# An antibody Fv against a Mucilaginibacter zinc finger protein

The target is a CHC2 zinc finger domain-containing protein from Mucilaginibacter.

Target sequence (residues named without a prefix): MTILAGVITANFYMSVTSSNLVNLAAKYMILKESRRSLRGQCPFHEDAGESLMISPDKNIFKCFGCGKEGGPAEFKFAIEQLNKA

Starting Fv (heavy chain H: and light chain L:, each numbered sequentially): VH: QVQLTESGPGLVAPSQSLSITCTVSGFSLKDDLIHWVRQPPGKGLEWLVVIFIFGRTNYNSALKSRLSISKDNSKSQVFLKMNSLQTDDTAMYYCARGPAMDYWGQGTTLTVSS VL: DIELTQSPATLSVTPGDSVSLSCRASQSVFTFLHWYQQKSHESPRLLIKYASQLESGIPSRFSGSGSGTDFTLSINSVETEDFGMYFCQQSGYSSFTFGGGTKLEIK

Here is the predicted structure of the unmutated complex.
């Protein structure tokens, strides 16, 4: 039981520290722990709240405000579309 | 070679304003965020403000009413303004890159004295 | 407001000793905790990012551990060049708060 719980906890921490998406997103937004996910103010729209979530263990994001979602490639694509200035 | 260089007035009288500039090279302000951090003589580090790549900002809540930050990506410059200076604003002022502050400037000293 | 409390304030050691520096957060910052070294008259230098990731170019005698509220910077076999100030800093909230620092000095 203790061994299993330790494995689950270690797996989540490893997924956050090695996540391409988390490292990328941290350059654009503050990420806060919220249960087993990270949450923050979406960089892709005028977000009055903390509508963007990242699942580090799945390496995916979803904004419940603007609907953008995907992995690191989709995040980078959304950044590039927004940064066309 | 990533570099950050702070420049400022050096000596300022109380009640005046500070304007300091961080000039960056070896990377683009379109690719990373910038912090301002200060250190009073013989004391610790105090985070002041961040400007994110797309221009969103977060300020130290105790200093928010006196601080503003802006940048000009085409000039590779980040600007810090602080109003209503007092003697306890005397410090070394640094700019630093990235969420984990992997590069720092050499700092510029501000002395607030009458 | 997230407070980071570093202990001890001063740590006196002999070169060759192994040491641990503590940083405690008033609320969970998850793994968003970074460690810096600052030598006299120098700018801070990043040592460890995201609790445990060693920055490129930093000697392997430095390591970081912890998550949530309790974090540790370890130096295995302190060298004379390691004396100076050590700061922790969090990036898990709307601010980027620093701890008060630990001075590592020669005994």
């Amino acid at each position: 039981m203790t061994i299993l719980a330790g494995v689950i906890t270690a797996n989540f921490y490893m997924s956050v520290t090695s996540s391409n998406l988390v490292n990328l997103a941290a350059k654009y937004m503050i990420l806060k722990e919220s249960r087993r996910s990270l949450r923050g103010q979406c960089p892709f729209h005028e977000d009055a709240g903390e509508s963007l979530m990242i699942s580090p263990d799945k390496n995916i994001f979803k904004c419940f405000g603007c609907g953008k979602e995907g992995g690191p490639a989709e995040f980078k694509f959304a950044i590039e579309q927004l940064n066309k200035a | 070679q990533v570099q950050l260089t702070e420049s400022g007035p050096g000596l300022v009288a109380p009640s005046q304003s500070l304007s300091i500039t961080c000039t960056v090279s070896g990377f683009s302000l379109k690719d990373d965020l910038i912090h301002w951090v200060r250190q009073p003589p013989g004391k610790g580090l105090e985070w002041l403000v961040v400007i994110f790549i797309f221009g969103r900002t977060n300020y130290n809540s105790a200093l928010k009413s006196r601080l503003s930050i802006s940048k000009d990506n085409s000039k590779s410059q980040v600007f810090l303004k602080m109003n209503s200076l007092q003697t306890d604003d005397t410090a070394m002022y640094y700019c630093a890159r990235g969420p984990a502050m992997d590069y720092w400037g050499q700092g510029t000293t501000l002395t607030v004295s009458s | 407001d997230i407070e980071l409390t570093q202990s001890p304030a001063t740590l006196s050691v002999t070169p060759g000793d192994s040491v641990s520096l503590s940083c405690r957060a008033s609320q969970s910052v998850f793994t968003f905790l970074h460690w810096y070294q600052q030598k006299s008259h120098e700018s801070p230098r990043l040592l460890i990012k995201y609790a445990s990731q060693l920055e490129s170019g930093i000697p392997s005698r430095f390591s970081g551990s912890g998550s949530g509220t309790d974090f540790t910077l370890s130096i295995n076999s302190v060298e004379t060049e390691d004396f100076g100030m050590y700061f922790c800093q969090q990036s898990g909230y709307s601010s980027f708060t620093f701890g008060g620092g630990t001075k590592l000095e020669i005994k």

All structures and changes in binding here come from computation, not experiment.

## Around target Lys27 and Tyr28

What happens on changing H:proline 99 to phenylalanine and L:glycine 92 to glutamine? H:Pro99 rests against Ala26 and Lys27, while L:Gly92 grazes Ile30, Leu31 and Lys32.

Prediction: The variant ranks far lower, with no reliable bound structure, so the starting Fv remains the working design. Both replacements add bulk, and either could crowd the interface.

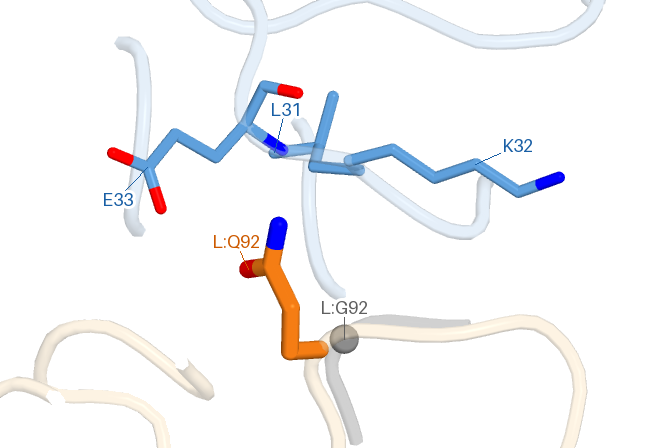
L:glycine 92 to glutamine near Leu31, Lys32 and Glu33, with the old side chain gray, the new one orange and target residues blue. Only one of the repeated predictions is pictured each time, with dashes for its possible hydrogen bonds; a bond that most other predictions lack is treated as absent in the text.

What about H:aspartate 32 to alanine? The aspartate lies against Lys27.

Prediction: This mutation alone is predicted to weaken binding greatly, and the model cannot place the antibody with confidence. Alanine probably lacks the reach and negative charge that suit a neighboring lysine.

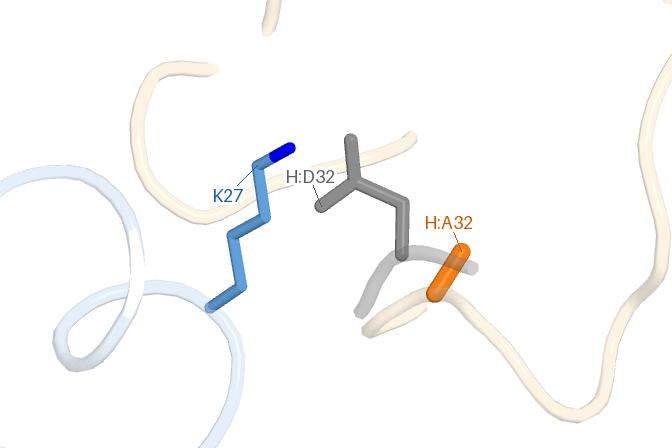
H:aspartate 32 to alanine, beside Lys27.

How does H:phenylalanine 52 to glycine fare with H:proline 99 to leucine? The phenylalanine covers Tyr28, Met29 and Ile30, and the proline meets Ala26 and Lys27.

Prediction: The pair is far less likely to bind, by the model, and yields no dependable complex. Glycine removes a broad nonpolar surface and leucine relaxes proline's backbone constraint, so either could be responsible.

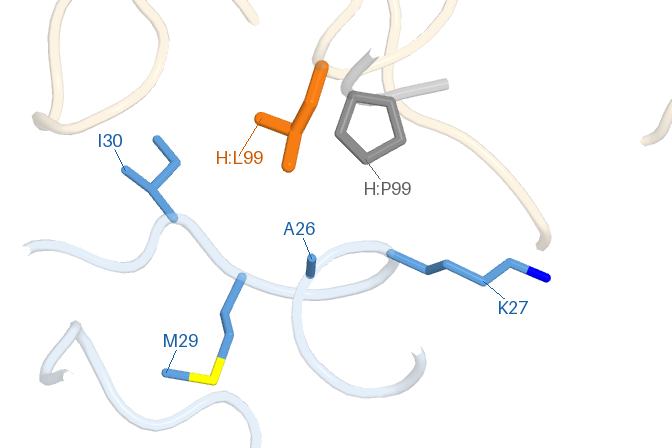
H:proline 99 to leucine, with Ala26, Lys27, Met29 and Ile30.

What follows from H:isoleucine 53 to tyrosine? The isoleucine sits against Lys27 and Tyr28.

Prediction: The design ranks about the same, and the mutation is not kept. The tyrosine contacts Tyr28, Leu82 and Asn83, hydrogen bonding to the backbone of the latter two and to the Asn83 side chain. H:Lys30 also reaches Asn83. However, position 53 no longer packs against Lys27 and H:Phe54 leaves Tyr28, so gains and losses may cancel.

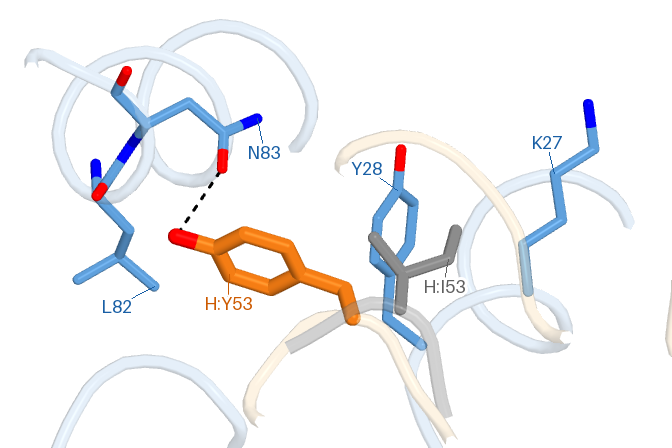
H:isoleucine 53 to tyrosine, with Lys27, Tyr28, Leu82 and Asn83.

What if a trial combines H:leucine 33 to isoleucine with H:phenylalanine 54 to asparagine? The leucine touches Lys27, and the phenylalanine nestles among Tyr28, Ile79 and Leu82.

Prediction: The variant is predicted to bind much worse, with its placement uncertain. A small polar amide seems a poor match for that hydrophobic patch, though isoleucine's different branching could also matter.

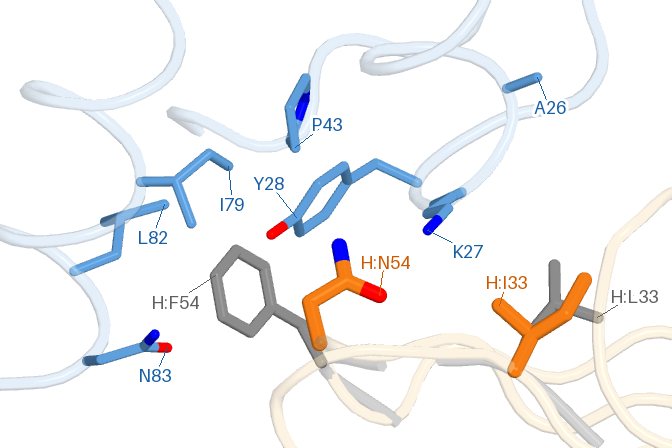
H:leucine 33 to isoleucine and H:phenylalanine 54 to asparagine, with Lys27, Tyr28, Ile79 and Leu82.

How about H:proline 99 to arginine with L:tyrosine 50 to phenylalanine? The proline abuts Ala26 and Lys27, while the tyrosine only brushes Thr17, Asn23 and Ala26.

Prediction: This design ranks far lower, and no trustworthy arrangement emerges. A long, positive side chain beside Lys27 may be unwelcome, but its effect cannot be separated from the loss of the tyrosine hydroxyl.

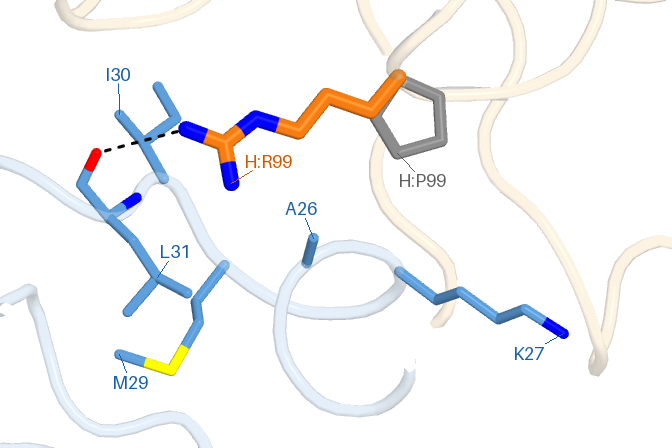
H:proline 99 to arginine, with Ala26, Lys27, Met29, Ile30 and Leu31.

## CDR-H2 and the target surface from Tyr28 to Cys42

What comes of H:phenylalanine 54 to tryptophan plus H:arginine 56 to serine? The phenylalanine contacts Tyr28, Ile79 and Leu82. The arginine lies along Gln41, hydrogen bonding to its side chain and to the backbone of Gln41 and Cys42.

Prediction: Together they are predicted to weaken binding sharply, leaving the bound structure unresolved. Serine is probably too short to replace the arginine's bonds, and tryptophan may overfill its site.

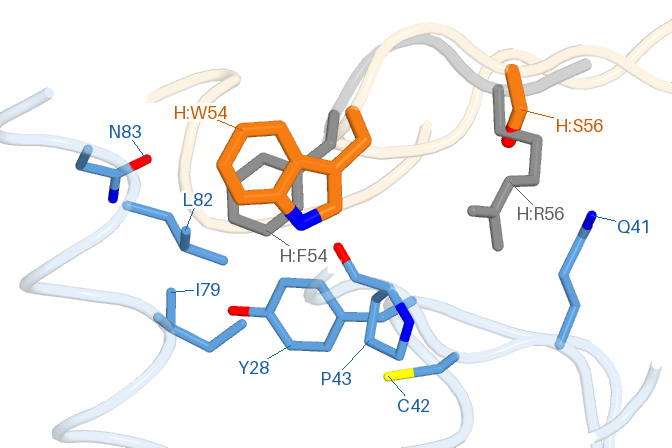
H:phenylalanine 54 to tryptophan and H:arginine 56 to serine, with Tyr28, Gln41, Cys42, Ile79 and Leu82.

What about H:leucine 33 to glycine together with H:phenylalanine 52 to leucine? These residues contact Lys27 and the Tyr28 to Ile30 stretch, respectively.

Prediction: By the model, binding is much less likely, and no convincing complex forms. Both mutations shrink nonpolar side chains, which may leave gaps against this stretch of the target.

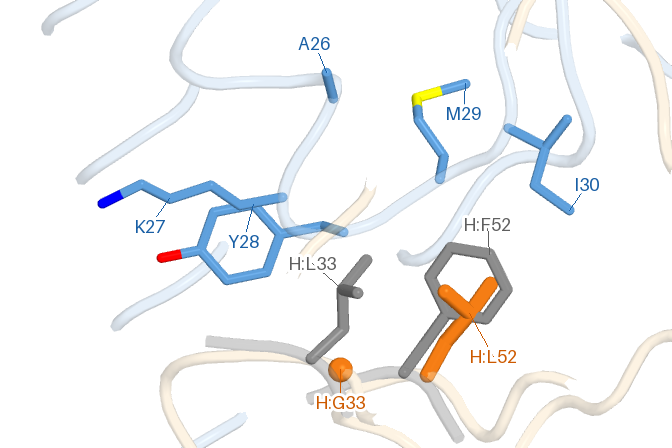
H:leucine 33 to glycine and H:phenylalanine 52 to leucine, with Lys27, Tyr28, Met29 and Ile30.

What does H:arginine 56 to tryptophan do on its own? The arginine supplies the hydrogen bonds to Gln41 and Cys42.

Prediction: The variant is predicted to bind worse, again without a reliable placement, so the working design is still the starting Fv. Tryptophan, like serine, lacks arginine's flexible reach and multiple hydrogen bond donors, which suggests that bulk alone is insufficient here.

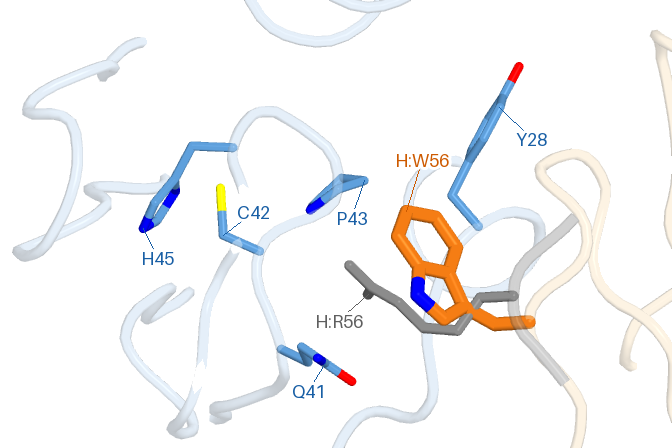
H:arginine 56 to tryptophan, with Tyr28, Gln41, Cys42, Pro43 and His45.

## The light chain near target Leu31 and Leu38

What results from L:phenylalanine 32 to leucine with L:glutamine 53 to glutamate? The phenylalanine presses on Leu31 and Leu38, and the glutamine hydrogen bonds to the Thr17 backbone.

Prediction: The pair is predicted to strengthen binding greatly, and both mutations enter the working design. L:Leu32 keeps the Leu31 contact, while L:Glu53 has no lasting partner. L:Phe30 trades Phe12, Tyr13 and Val16 for Pro56, L:Tyr50 settles against Asn23, and H:Asn58 meets Ile30. A smaller side chain at 32 may let the surfaces fit more closely, but neither mutation is tested alone.

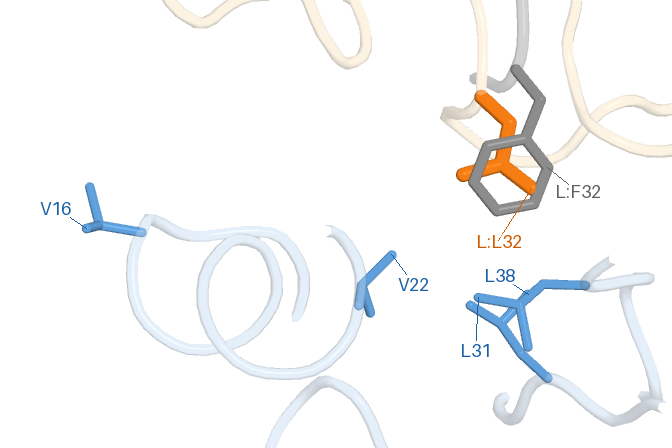
L:phenylalanine 32 to leucine, with Val16, Val22, Leu31 and Leu38.

What happens with L:leucine 32 to isoleucine? The leucine lies against Leu31.

Prediction: The design drops far lower in the ranking, so leucine stays. Isoleucine contacts Val22 instead and the antibody shifts, separating H:Asp32 from Lys27 and L:Phe30 from Glu33. Since the two side chains are equal in size, branching next to the backbone is the likely problem.

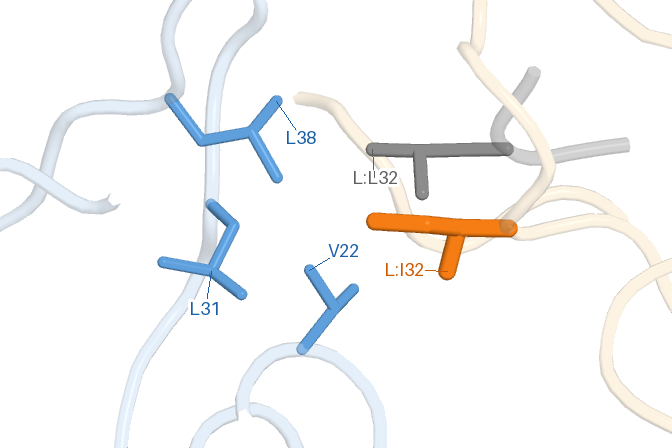
L:leucine 32 to isoleucine, with Val22, Leu31 and Leu38.

How does L:leucine 32 to histidine fare alongside L:tyrosine 50 to phenylalanine? The leucine contacts Leu31, and the tyrosine now both touches and hydrogen bonds to Asn23.

Prediction: This variant is predicted to bind far worse, and its position on the target is uncertain. Histidine brings polarity to a nonpolar contact, while phenylalanine lacks the hydrogen-bonding hydroxyl. Either might explain the loss.

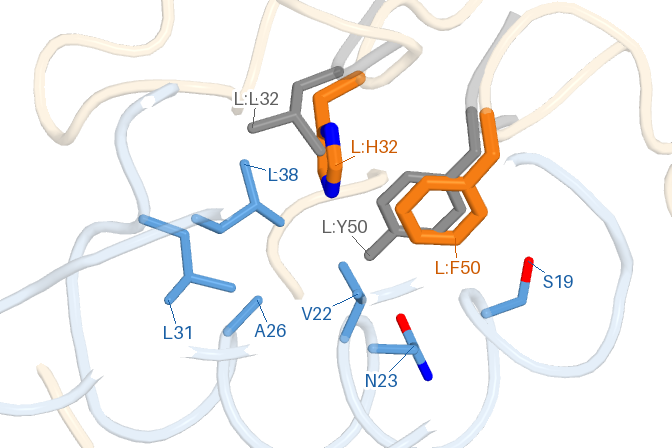
L:leucine 32 to histidine and L:tyrosine 50 to phenylalanine, overlaid on the earlier design's pose, with Val22, Asn23, Leu31 and Leu38.

## CDR-H1, CDR-L1 and CDR-H3

What about H:lysine 30 to threonine? The lysine has no persistent contact with the target.

Prediction: The mutation is predicted to strengthen binding and joins the working design. Threonine only grazes Tyr28, so the contacts do not explain the gain. Removing a positive charge in the loop that faces Lys27 may help.

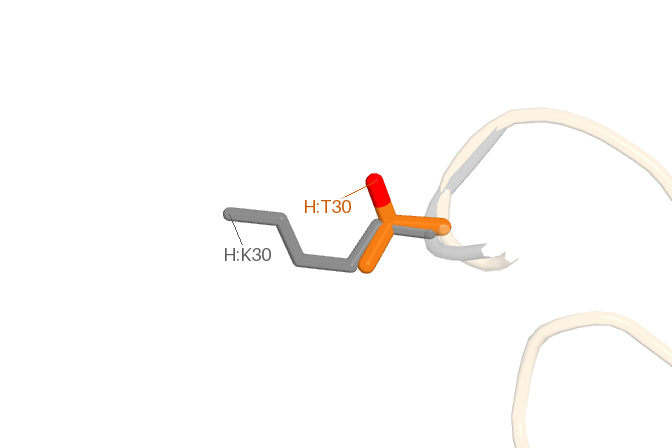
H:lysine 30 to threonine, with no target residue close enough to draw.

What follows from L:phenylalanine 30 to leucine? The ring rests on Glu33, Leu38 and Pro56.

Prediction: The variant is far less likely to bind, by the model, and has no well-defined bound structure. Leucine is still hydrophobic, but spanning these residues probably takes a broad, flat ring.

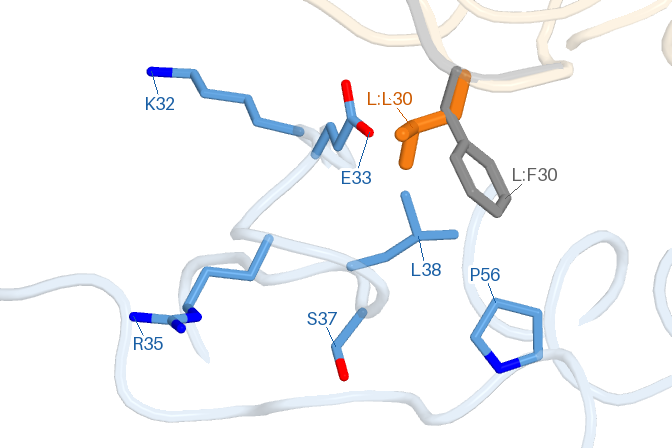
L:phenylalanine 30 to leucine, overlaid on the earlier design's pose, with Glu33, Leu38 and Pro56.

What if a trial pairs H:aspartate 31 to glutamine with H:proline 99 to valine? The aspartate skims Lys27, and the proline sits against Ala26 and Lys27.

Prediction: The pair ranks far lower and is dropped. Both new residues keep the old contacts, and the light chain gains some with Val22 and Lys32. Yet H:Asp32 loses its packing and salt bridge with Lys27, and H:Ile53 loses its backbone hydrogen bond to that residue. Reduced negative charge or a reshaped CDR-H3 may loosen the hold on this lysine.

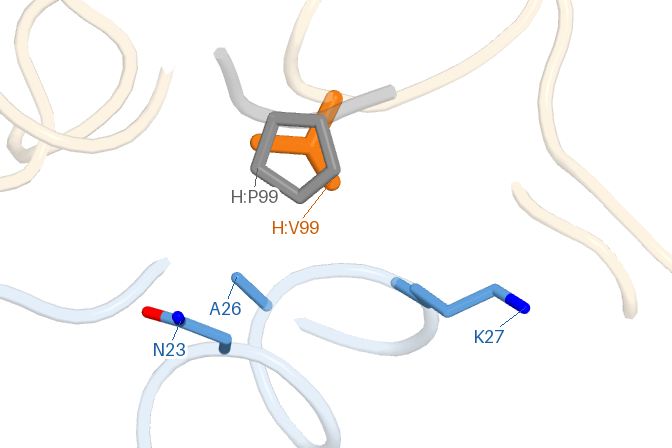
H:proline 99 to valine, with Asn23, Ala26 and Lys27.

## CDR-L3 beside target Ile30 to Lys32

What does L:tyrosine 93 to glycine do? The tyrosine makes only glancing contact with Ile30, Leu31 and Lys32.

Prediction: The variant is predicted to bind better and becomes the working design. Glycine's contacts are just as light, but neighboring L:Ser94 gains a hydrogen bond to Lys32. Extra room or backbone flexibility may allow that bond to form.

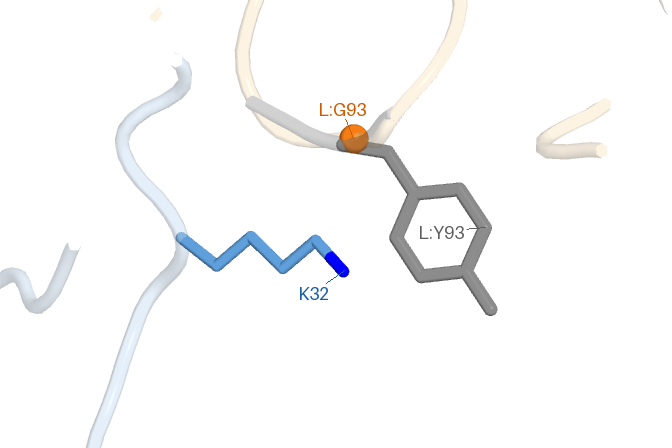
L:tyrosine 93 to glycine, beside Lys32.

And L:serine 91 to isoleucine? The serine lies just within reach of Leu31.

Prediction: The ranking is essentially unchanged, so serine stays. Isoleucine also merely brushes Leu31, suggesting that its added nonpolar surface finds little to cover.

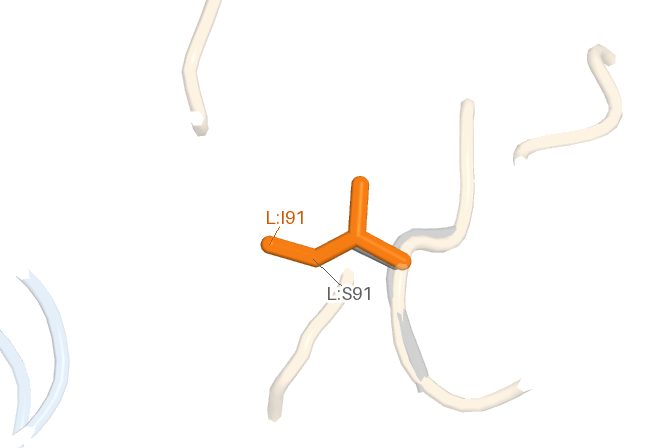
L:serine 91 to isoleucine, with no target residue close enough to draw.

## The resulting interface

The best design carries H:lysine 30 to threonine, L:phenylalanine 32 to leucine, L:glutamine 53 to glutamate and L:tyrosine 93 to glycine. It ranks far higher than the starting Fv, and its interface is predicted with confidence.

Final sequence: VH: QVQLTESGPGLVAPSQSLSITCTVSGFSLTDDLIHWVRQPPGKGLEWLVVIFIFGRTNYNSALKSRLSISKDNSKSQVFLKMNSLQTDDTAMYYCARGPAMDYWGQGTTLTVSS VL: DIELTQSPATLSVTPGDSVSLSCRASQSVFTLLHWYQQKSHESPRLLIKYASELESGIPSRFSGSGSGTDFTLSINSVETEDFGMYFCQQSGGSSFTFGGGTKLEIK

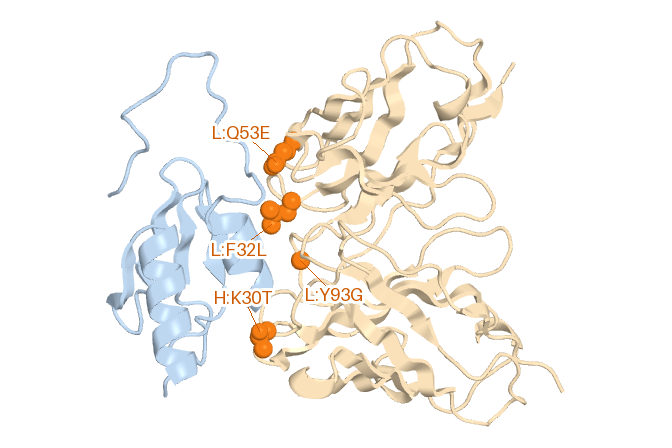
The whole final complex, with the target pale blue, the binder pale orange and side chains that differ from the start as orange spheres.

What does this target want from a binder? The predictions favor surrounding Lys27 with an acidic H:Asp32, nonpolar H:Leu33 and H:Pro99, and a backbone hydrogen bond from H:Ile53. Aromatic H:Phe52 covers Lys27 through Ile30, and H:Phe54 covers Tyr28, Pro43, Ile79 and Leu82. The backbone at Gln41 and Cys42 suits a long hydrogen bond donor, H:Arg56.

On the light chain, the model favors an aromatic ring at L:30 and leucine at L:32 for the surface around Leu31 and Leu38. Hydroxyl-bearing L:Tyr50, L:Ser28 and L:Ser94 bond to Asn23, Glu33 and Lys32, respectively, while H:Asn58 and L:Phe96 flank Ile30. At the margins, smaller residues are favored at H:30 and L:93.

The predictions argue against alanine at H:32, tryptophan at H:56, isoleucine at L:32 and leucine at L:30. Replacing H:Leu33, H:Phe52, H:Phe54, H:Pro99 or L:Tyr50 also looks risky, although each is changed only alongside a second mutation.